# A minibinder at the sheet edge of an SDR oxidoreductase

The target was an SDR family NAD(P)-dependent oxidoreductase from an uncultured Microbacterium species, possibly a single domain of it.

Target sequence: MTERFSDHTILITGAGSGLGLGRASAIRLASEGAALSLVDVSEEGLAATADAVREIAPDAKLLTIVADGSSDDDTQRYVDETVSTFGRLDGFFNNAGIEGRHPNPGGPPSFLPRA

Starting binder sequence: GFTIILEQEVVIDDDRSIERYKVYDEDGNEIPLSRIRDKDGRVTFALSYRPDLKDEEEQERALEQLDRLLALIFR

The two are predicted to dock like this:
Amino acid sequence: MTERFSDHTILITGAGSGLGLGRASAIRLASEGAALSLVDVSEEGLAATADAVREIAPDAKLLTIVADGSSDDDTQRYVDETVSTFGRLDGFFNNAGIEGRHPNPGGPPSFLPRA
Amino acid sequence: GFTIILEQEVVIDDDRSIERYKVYDEDGNEIPLSRIRDKDGRVTFALSYRPDLKDEEEQERALEQLDRLLALIFR
């Protein structure tokens, strides 16, 4: 079986959410080999997501970051930390906050570091 | 299938542009999507997908939609 995302790093905001797509997508993507940066305001929610991921994918590469996914300053920091930890960032899955509240709905400019 | 609308192309440099899409899943949920493909074919993406999910069945269906969207993004 080939893991679809084995050379991909994906950052997920709102990753501490248990019923939405945050935790569920983290589990699915990690089960297919992705390295994940999990961002949420809830430290407890992130811990629960990390635990759930490790139950399914014990060898998953995970980084948890307590941050406000809608903050531009926090976004630069957690994107930089992700790249520093995994060497790359291939995808940004914005699942945080109230709809339309993210400063850049298609992802922050800092997600593309050469700008 | 998805409904995909190219809304904008933003030039970064001579070799690359950010493509900004509005995507709708089969249930009509809006998925804003941006994609860059470099000259070597490598894809970087950003997407927002926050459907209003009421139970695990809706969650699983939304995950299947996300999986299919990711496959299209990386083609």

The 75-residue binder laid its fourth strand alongside the target's sheet, with Phe45 and Leu47 hydrogen bonding to the backbone of target Asp90, Phe92 and Asn94. A binder loop covered target Leu21, and the binder's helix crossed the target helix bearing Ala24, Ser25 and Arg28. All structures and outcomes here came from calculation, and none was measured in an assay.

## 1. A46S, P51I and Q59F

Binder Ala46 touched target Phe92, Pro51 touched Leu21, and Gln59 hydrogen bonded to the backbone of Gly18, Leu19 and Gly20. The mutant was a predicted loss. Ser46 turned toward target Gly106 and Leu112, Ile51 lost touch, and Phe59 met only Ala24. Giving up the glutamine's hydrogen bonds may have contributed.

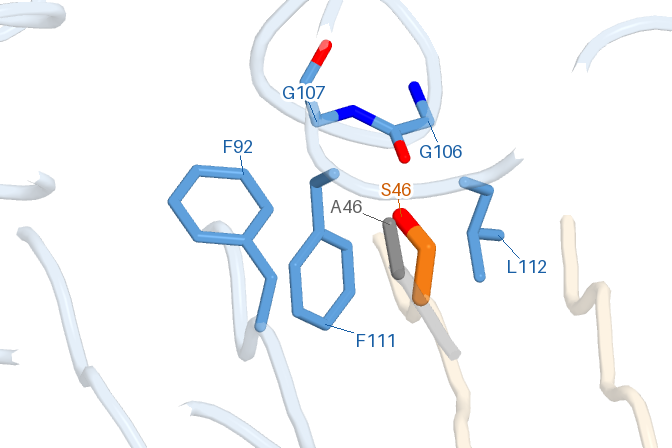
A46S near target Phe92, Gly106 and Leu112, with the old side chain gray, the new one orange and target residues blue. Here and below, any dashes link polar atoms that lie close in one sampled model; the description keeps to bonds found in a majority of the models.

## 2. R50I, L66V and L70M

Binder Arg50 lay against target Asn95 and Ala96, Leu66 rested on Phe93, and Leu70 grazed Phe5 and Leu29. The calculation strongly disfavored these replacements. The binder could not be placed reliably, leaving no contacts to explain why.

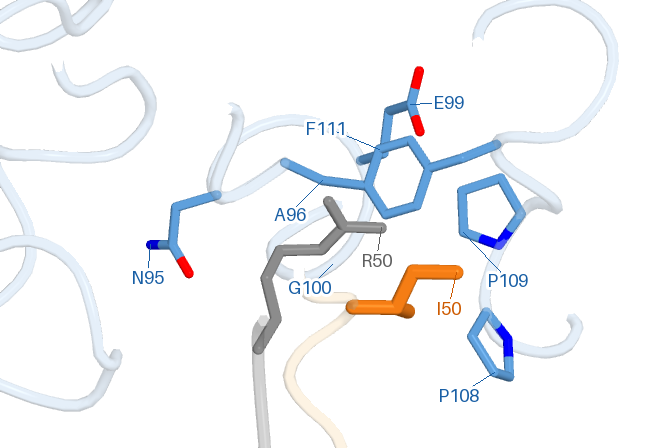
R50I with target Asn95, Ala96 and Glu99.

## 3. P32H and L53I

Binder Pro32 touched target Pro105, while Leu53, in the loop, touched Gly20 and Leu21. The pair was predicted to be helpful and was carried forward. His32 made no lasting contact, but Ile53 added target Leu19. Its branched shape may have suited this glycine-rich loop, although neither replacement was tested alone.

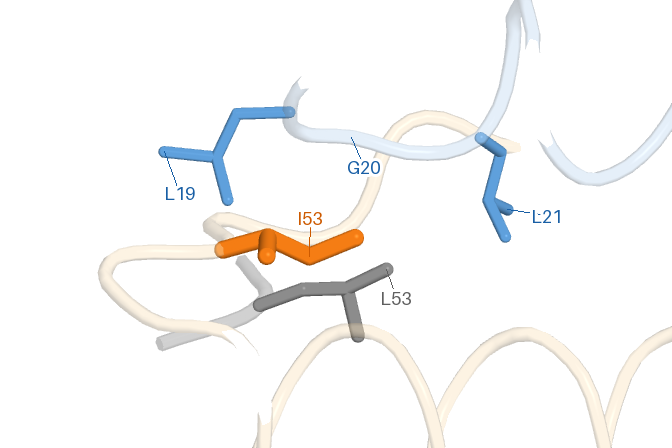
L53I with target Leu19, Gly20 and Leu21.

## 4. A46T and I53F

In the best design so far, Ala46 met target Phe92 and Gly106, and Ile53 spanned Leu19 to Leu21. A predicted loss followed. Thr46 reached target Phe111, Phe53 gave up Leu19, and the binder moved, breaking the salt bridge from its Arg42 to target Asp90. Either larger side chain could have disturbed the fit.

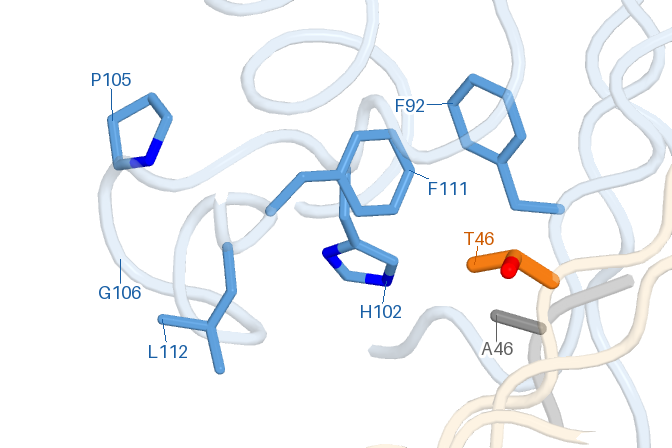
A46T with target Phe92, Gly106 and Phe111.

## 5. Q59Y and D67L

Binder Gln59 hydrogen bonded to the backbone of target Gly18 and Gly20, and Asp67 formed salt bridges with Arg4 and Arg28. The calculation favored the mutant, which became the best design so far. Tyr59 kept the bond to target Gly20 and leaned on Leu21, while Leu67 lay against Arg28 and Leu29. As the binder resettled, its Glu64 paired with target Arg28. The pair may have added nonpolar contact while leaving that charge a partner.

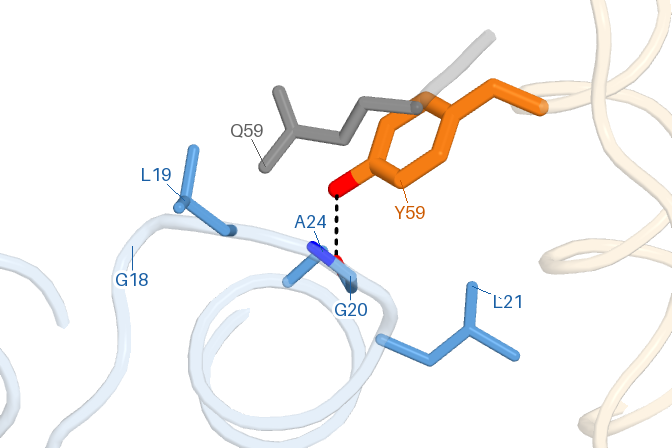
Q59Y with target Gly18, Gly20 and Leu21.

## 6. Q8E and L47I

Binder Gln8 had no regular target partner, whereas Leu47 paired with the target strand and touched Phe93. The replacements were predicted to be harmless but were not retained. Glu8 stayed clear, and Ile47 lost the Phe93 contact but preserved the backbone hydrogen bonds, which perhaps mattered more.

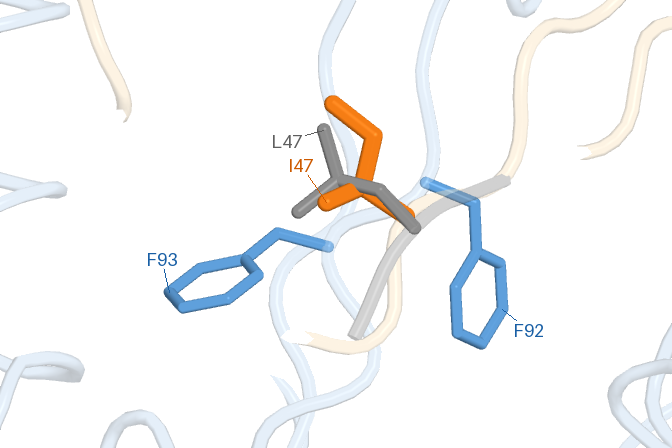
L47I with target Phe92 and Phe93.

## 7. Y49L and L67I

Binder Tyr49 covered target Leu21, and Leu67 touched Arg28 and Leu29. This combination was disfavored by the calculation. Ile67 kept its partners and added target Phe5, but Leu49 switched to Phe93, and binder Pro51 also left Leu21. Uncovering that target leucine was a plausible cause.

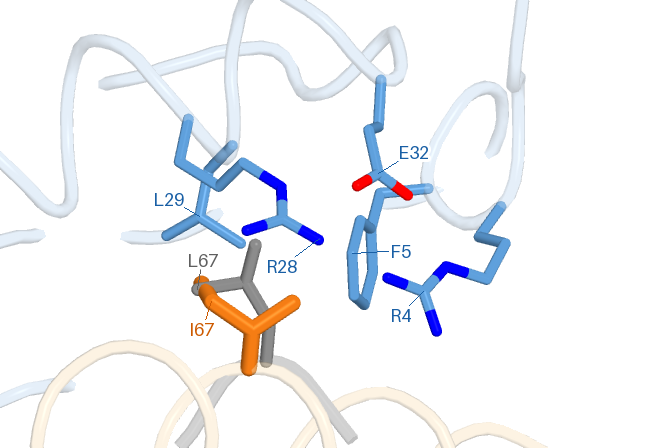
L67I with target Phe5, Arg28 and Leu29.

## 8. V10E and E64Q

Binder Val10 had no consistent contact, and Glu64 formed the salt bridge with target Arg28. The prediction was essentially unchanged, so neither replacement was kept. Glu10 brushed target Gly106 and Gln64 brushed Arg28. Binder Glu60 took over the salt bridge, probably compensating for the missing charge.

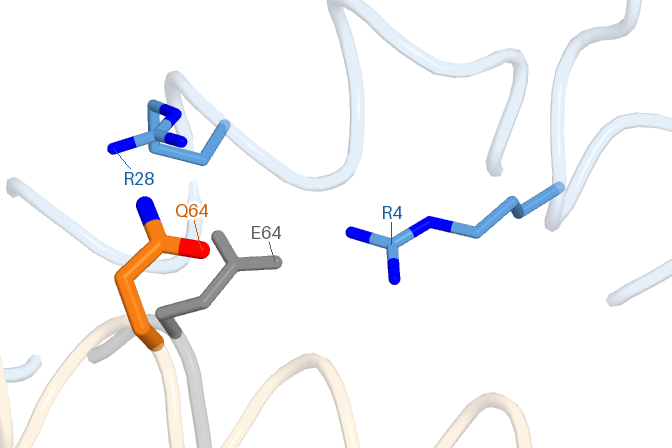
E64Q with target Arg4 and Arg28.

## 9. L47I, Y59Q and L63N

Binder Leu47 touched target Phe93, Tyr59 lay over Gly20 and Leu21, and Leu63 contacted Leu21, Ala24, Ser25 and Arg28. The result was a predicted gain, and all three replacements were carried forward.

In an adjusted pose, Ile47 held the strand pairing and target Phe93, Gln59 bonded to the backbone of Gly18 and Gly20, and Asn63 bonded to that of Ala24 and Ser25. Amides can both donate and accept hydrogen bonds, which may suit backbone left accessible by such small residues. Since L47I had earlier appeared neutral, the helix replacements were the likelier contributors.

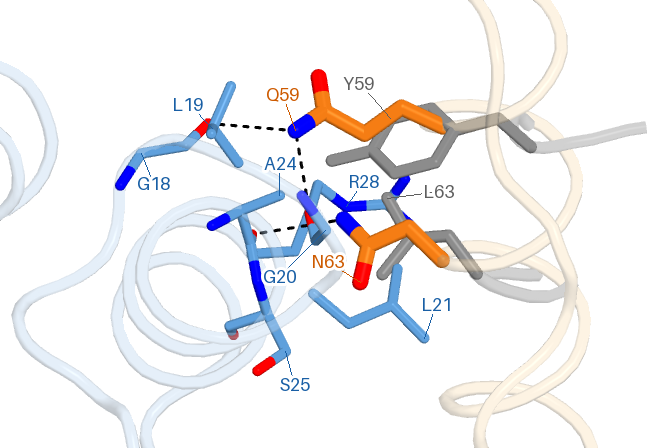
L63N and Y59Q with target Gly18, Gly20, Ala24 and Ser25.

## 10. A46L and L66V

Binder Ala46 and Leu66 rested on target Phe92 and Phe93, respectively. Replacing them was predicted to be harmful. Both contacts survived and Leu46 added target Phe111, but binder Asn63 lost Leu21 and its bond to Ser25, while Leu67 lost Phe5. The helix seemed less well seated.

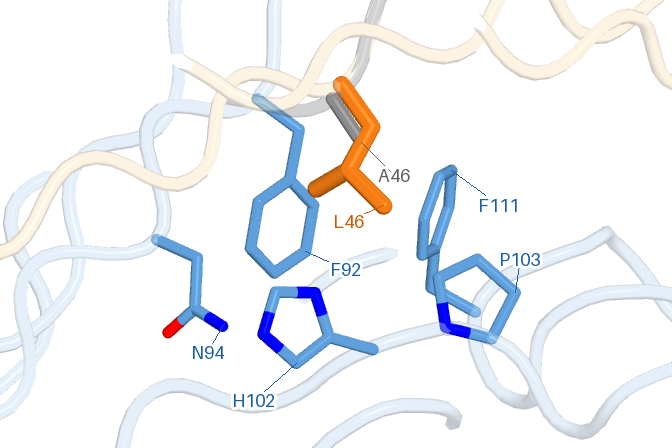
A46L with target Phe92, Asn94 and Phe111.

## 11. I18L and N63T

Binder Ile18 made no persistent contact, while Asn63 bonded to the backbone of target Ala24 and Ser25. The calculation found little difference, and the best design so far stood. Leu18 remained uninvolved, and Thr63 touched target Ala24 and Arg28 without those hydrogen bonds, suggesting that they were dispensable.

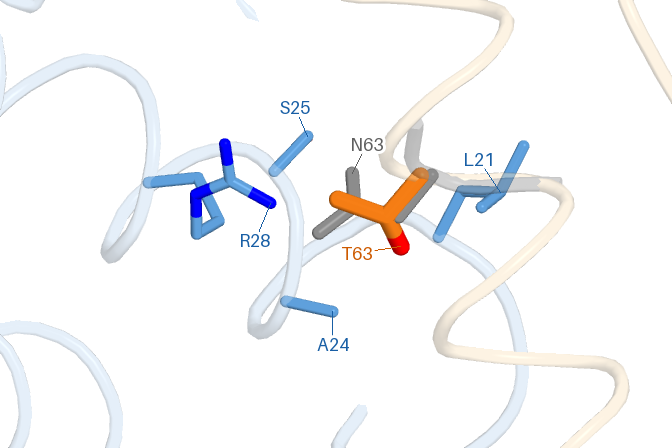
N63T with target Ala24, Ser25 and Arg28.

## 12. I18L, R42I and I47V

Binder Ile18 lacked a partner, Arg42 skimmed target Val83, and Ile47 touched Phe93. The predicted loss was large. Leu18 and Ile42 made no regular contact, Val47 kept the strand pairing but not Phe93, and the binder was displaced. I18L had just appeared tolerable, pointing to the fourth strand. Losing Phe93 was an incomplete explanation, since mutant 6 had done so harmlessly.

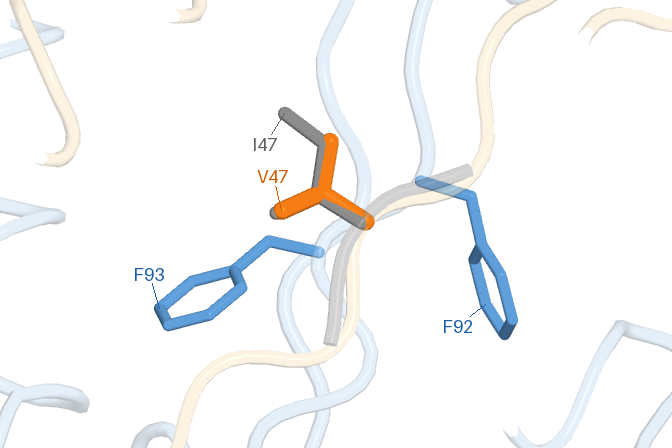
I47V with target Phe92 and Phe93.

## 13. A46S and N63F

Binder Ala46 met target Phe92, and Asn63 nestled against Leu21, Ala24 and Ser25. The mutant was predicted to be very harmful. Ser46 gained a hydrogen bond to target Asn94, and Phe63 kept its neighbors without bonding to them. The binder repositioned, its Ile47 losing target Phe93 and Gln59 losing Gly18. The ring may have been too bulky between the helices.

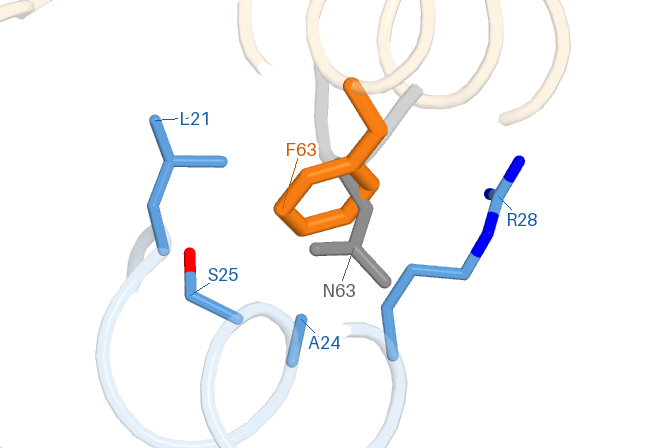
N63F with target Leu21, Ala24 and Ser25.

## 14. D38V, T44W and L67W

Binder Asp38 grazed target Pro113, Thr44 bonded to the Leu89 backbone and touched Gly91, and Leu67 met Phe5, Arg28 and Leu29. These replacements were heavily disfavored by the calculation. Val38 lost contact, Trp44 reached target Pro103, Phe111 and Pro113 but gave up the hydrogen bond, and Trp67 traded Leu29 for Glu32. The broader contacts apparently could not offset a disturbed fit along the strand and helix.

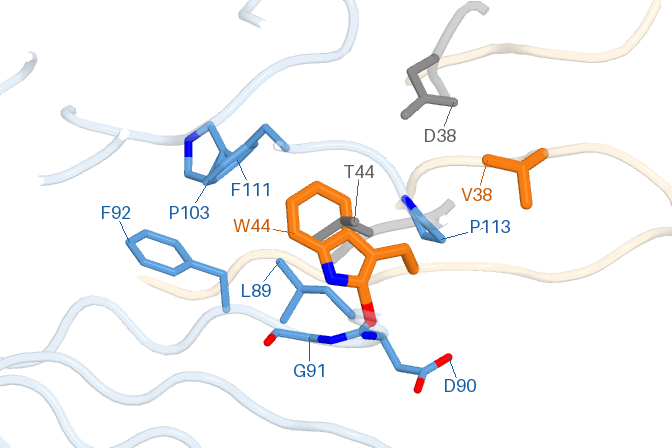
T44W and D38V with target Leu89, Gly91, Phe111 and Pro113.

## 15. S34F and L67F

Binder Ser34 only brushed target His102, and Leu67 sat among Phe5, Arg28 and Leu29. A large predicted loss resulted. Phe34 engaged the target loop around Pro108 and Phe67 added Ser25, but the binder moved, its Ala71 leaving target Phe5 and Phe74 leaving Ile10. Added bulk may have levered away the end of the helix.

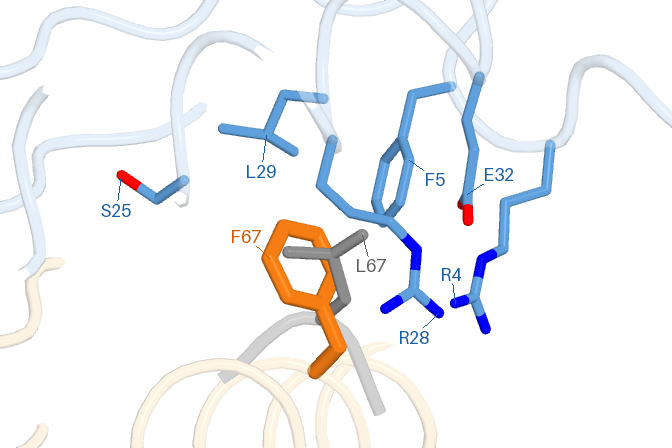
L67F with target Phe5, Ser25, Arg28 and Leu29.

## 16. R37M, A62I and L70D

Binder Arg37 had no settled partner, Ala62 touched target Leu21, and Leu70 lay against Phe5 and Leu29. The calculation went strongly against this mutant and found no dependable binding arrangement. Crowding at position 62 or a charge facing nonpolar residues at 70 could have been responsible, though no contacts were available to check.

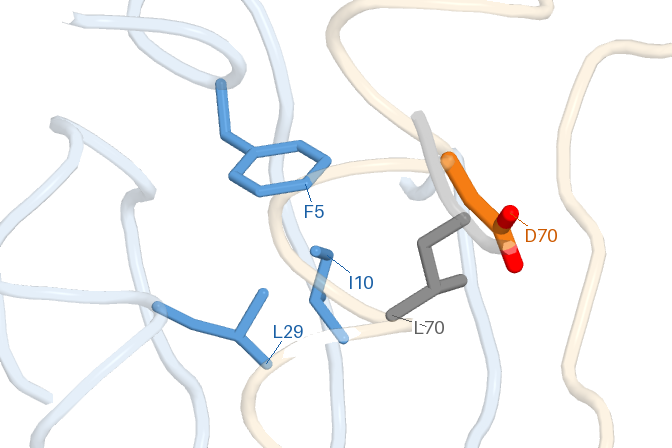
L70D laid onto the earlier design's pose, with target Phe5, Ile10 and Leu29.

## What the target wants from a binder

Mutant 9 was the best overall, differing from the start by P32H, L47I, L53I, L63N and D67L. Its interface was confidently modelled and strongly favored over the original.

Final binder sequence: GFTIILEQEVVIDDDRSIERYKVYDEDGNEIHLSRIRDKDGRVTFAISYRPDIKDEEEQERANEQLLRLLALIFR

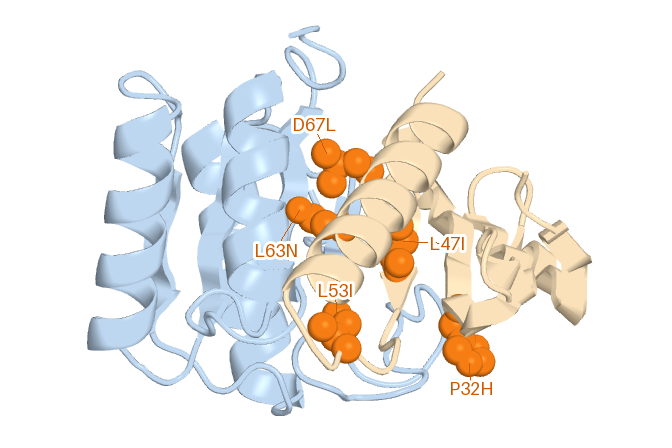
The final complex, with the target pale blue, the binder pale orange and side chains differing from the start as orange spheres.

The predictions favored a binder strand paired with target Asp90 to Asn94, with Thr44 bonding to the Leu89 backbone, a small alanine at 46, and leucine or isoleucine at 47. Binder Tyr49, Pro51, Ile53 and Ala62 enclosed target Leu21, and Gln59 supplied hydrogen bonds to the adjoining glycines.

Along the binder's helix, the calculation preferred a compact polar residue at 63, either asparagine or threonine, with glutamate at 60 or 64 to meet target Arg28. Leucines at 66, 67 and 70, followed by Ala71 and Phe74, covered the nonpolar surface formed by target Phe93, Leu29, Phe5 and Ile10.

The predictions argued against aromatic bulk at binder positions 44, 63 and 67, enlarging Ala46, shortening residues 47 or 66, and placing a charge at 70. Each was tested only alongside other replacements, so these cautions remained inferences. New contacts with the target's C-terminal loop repeatedly failed to produce a predicted gain when the strand and helix lost contacts of their own.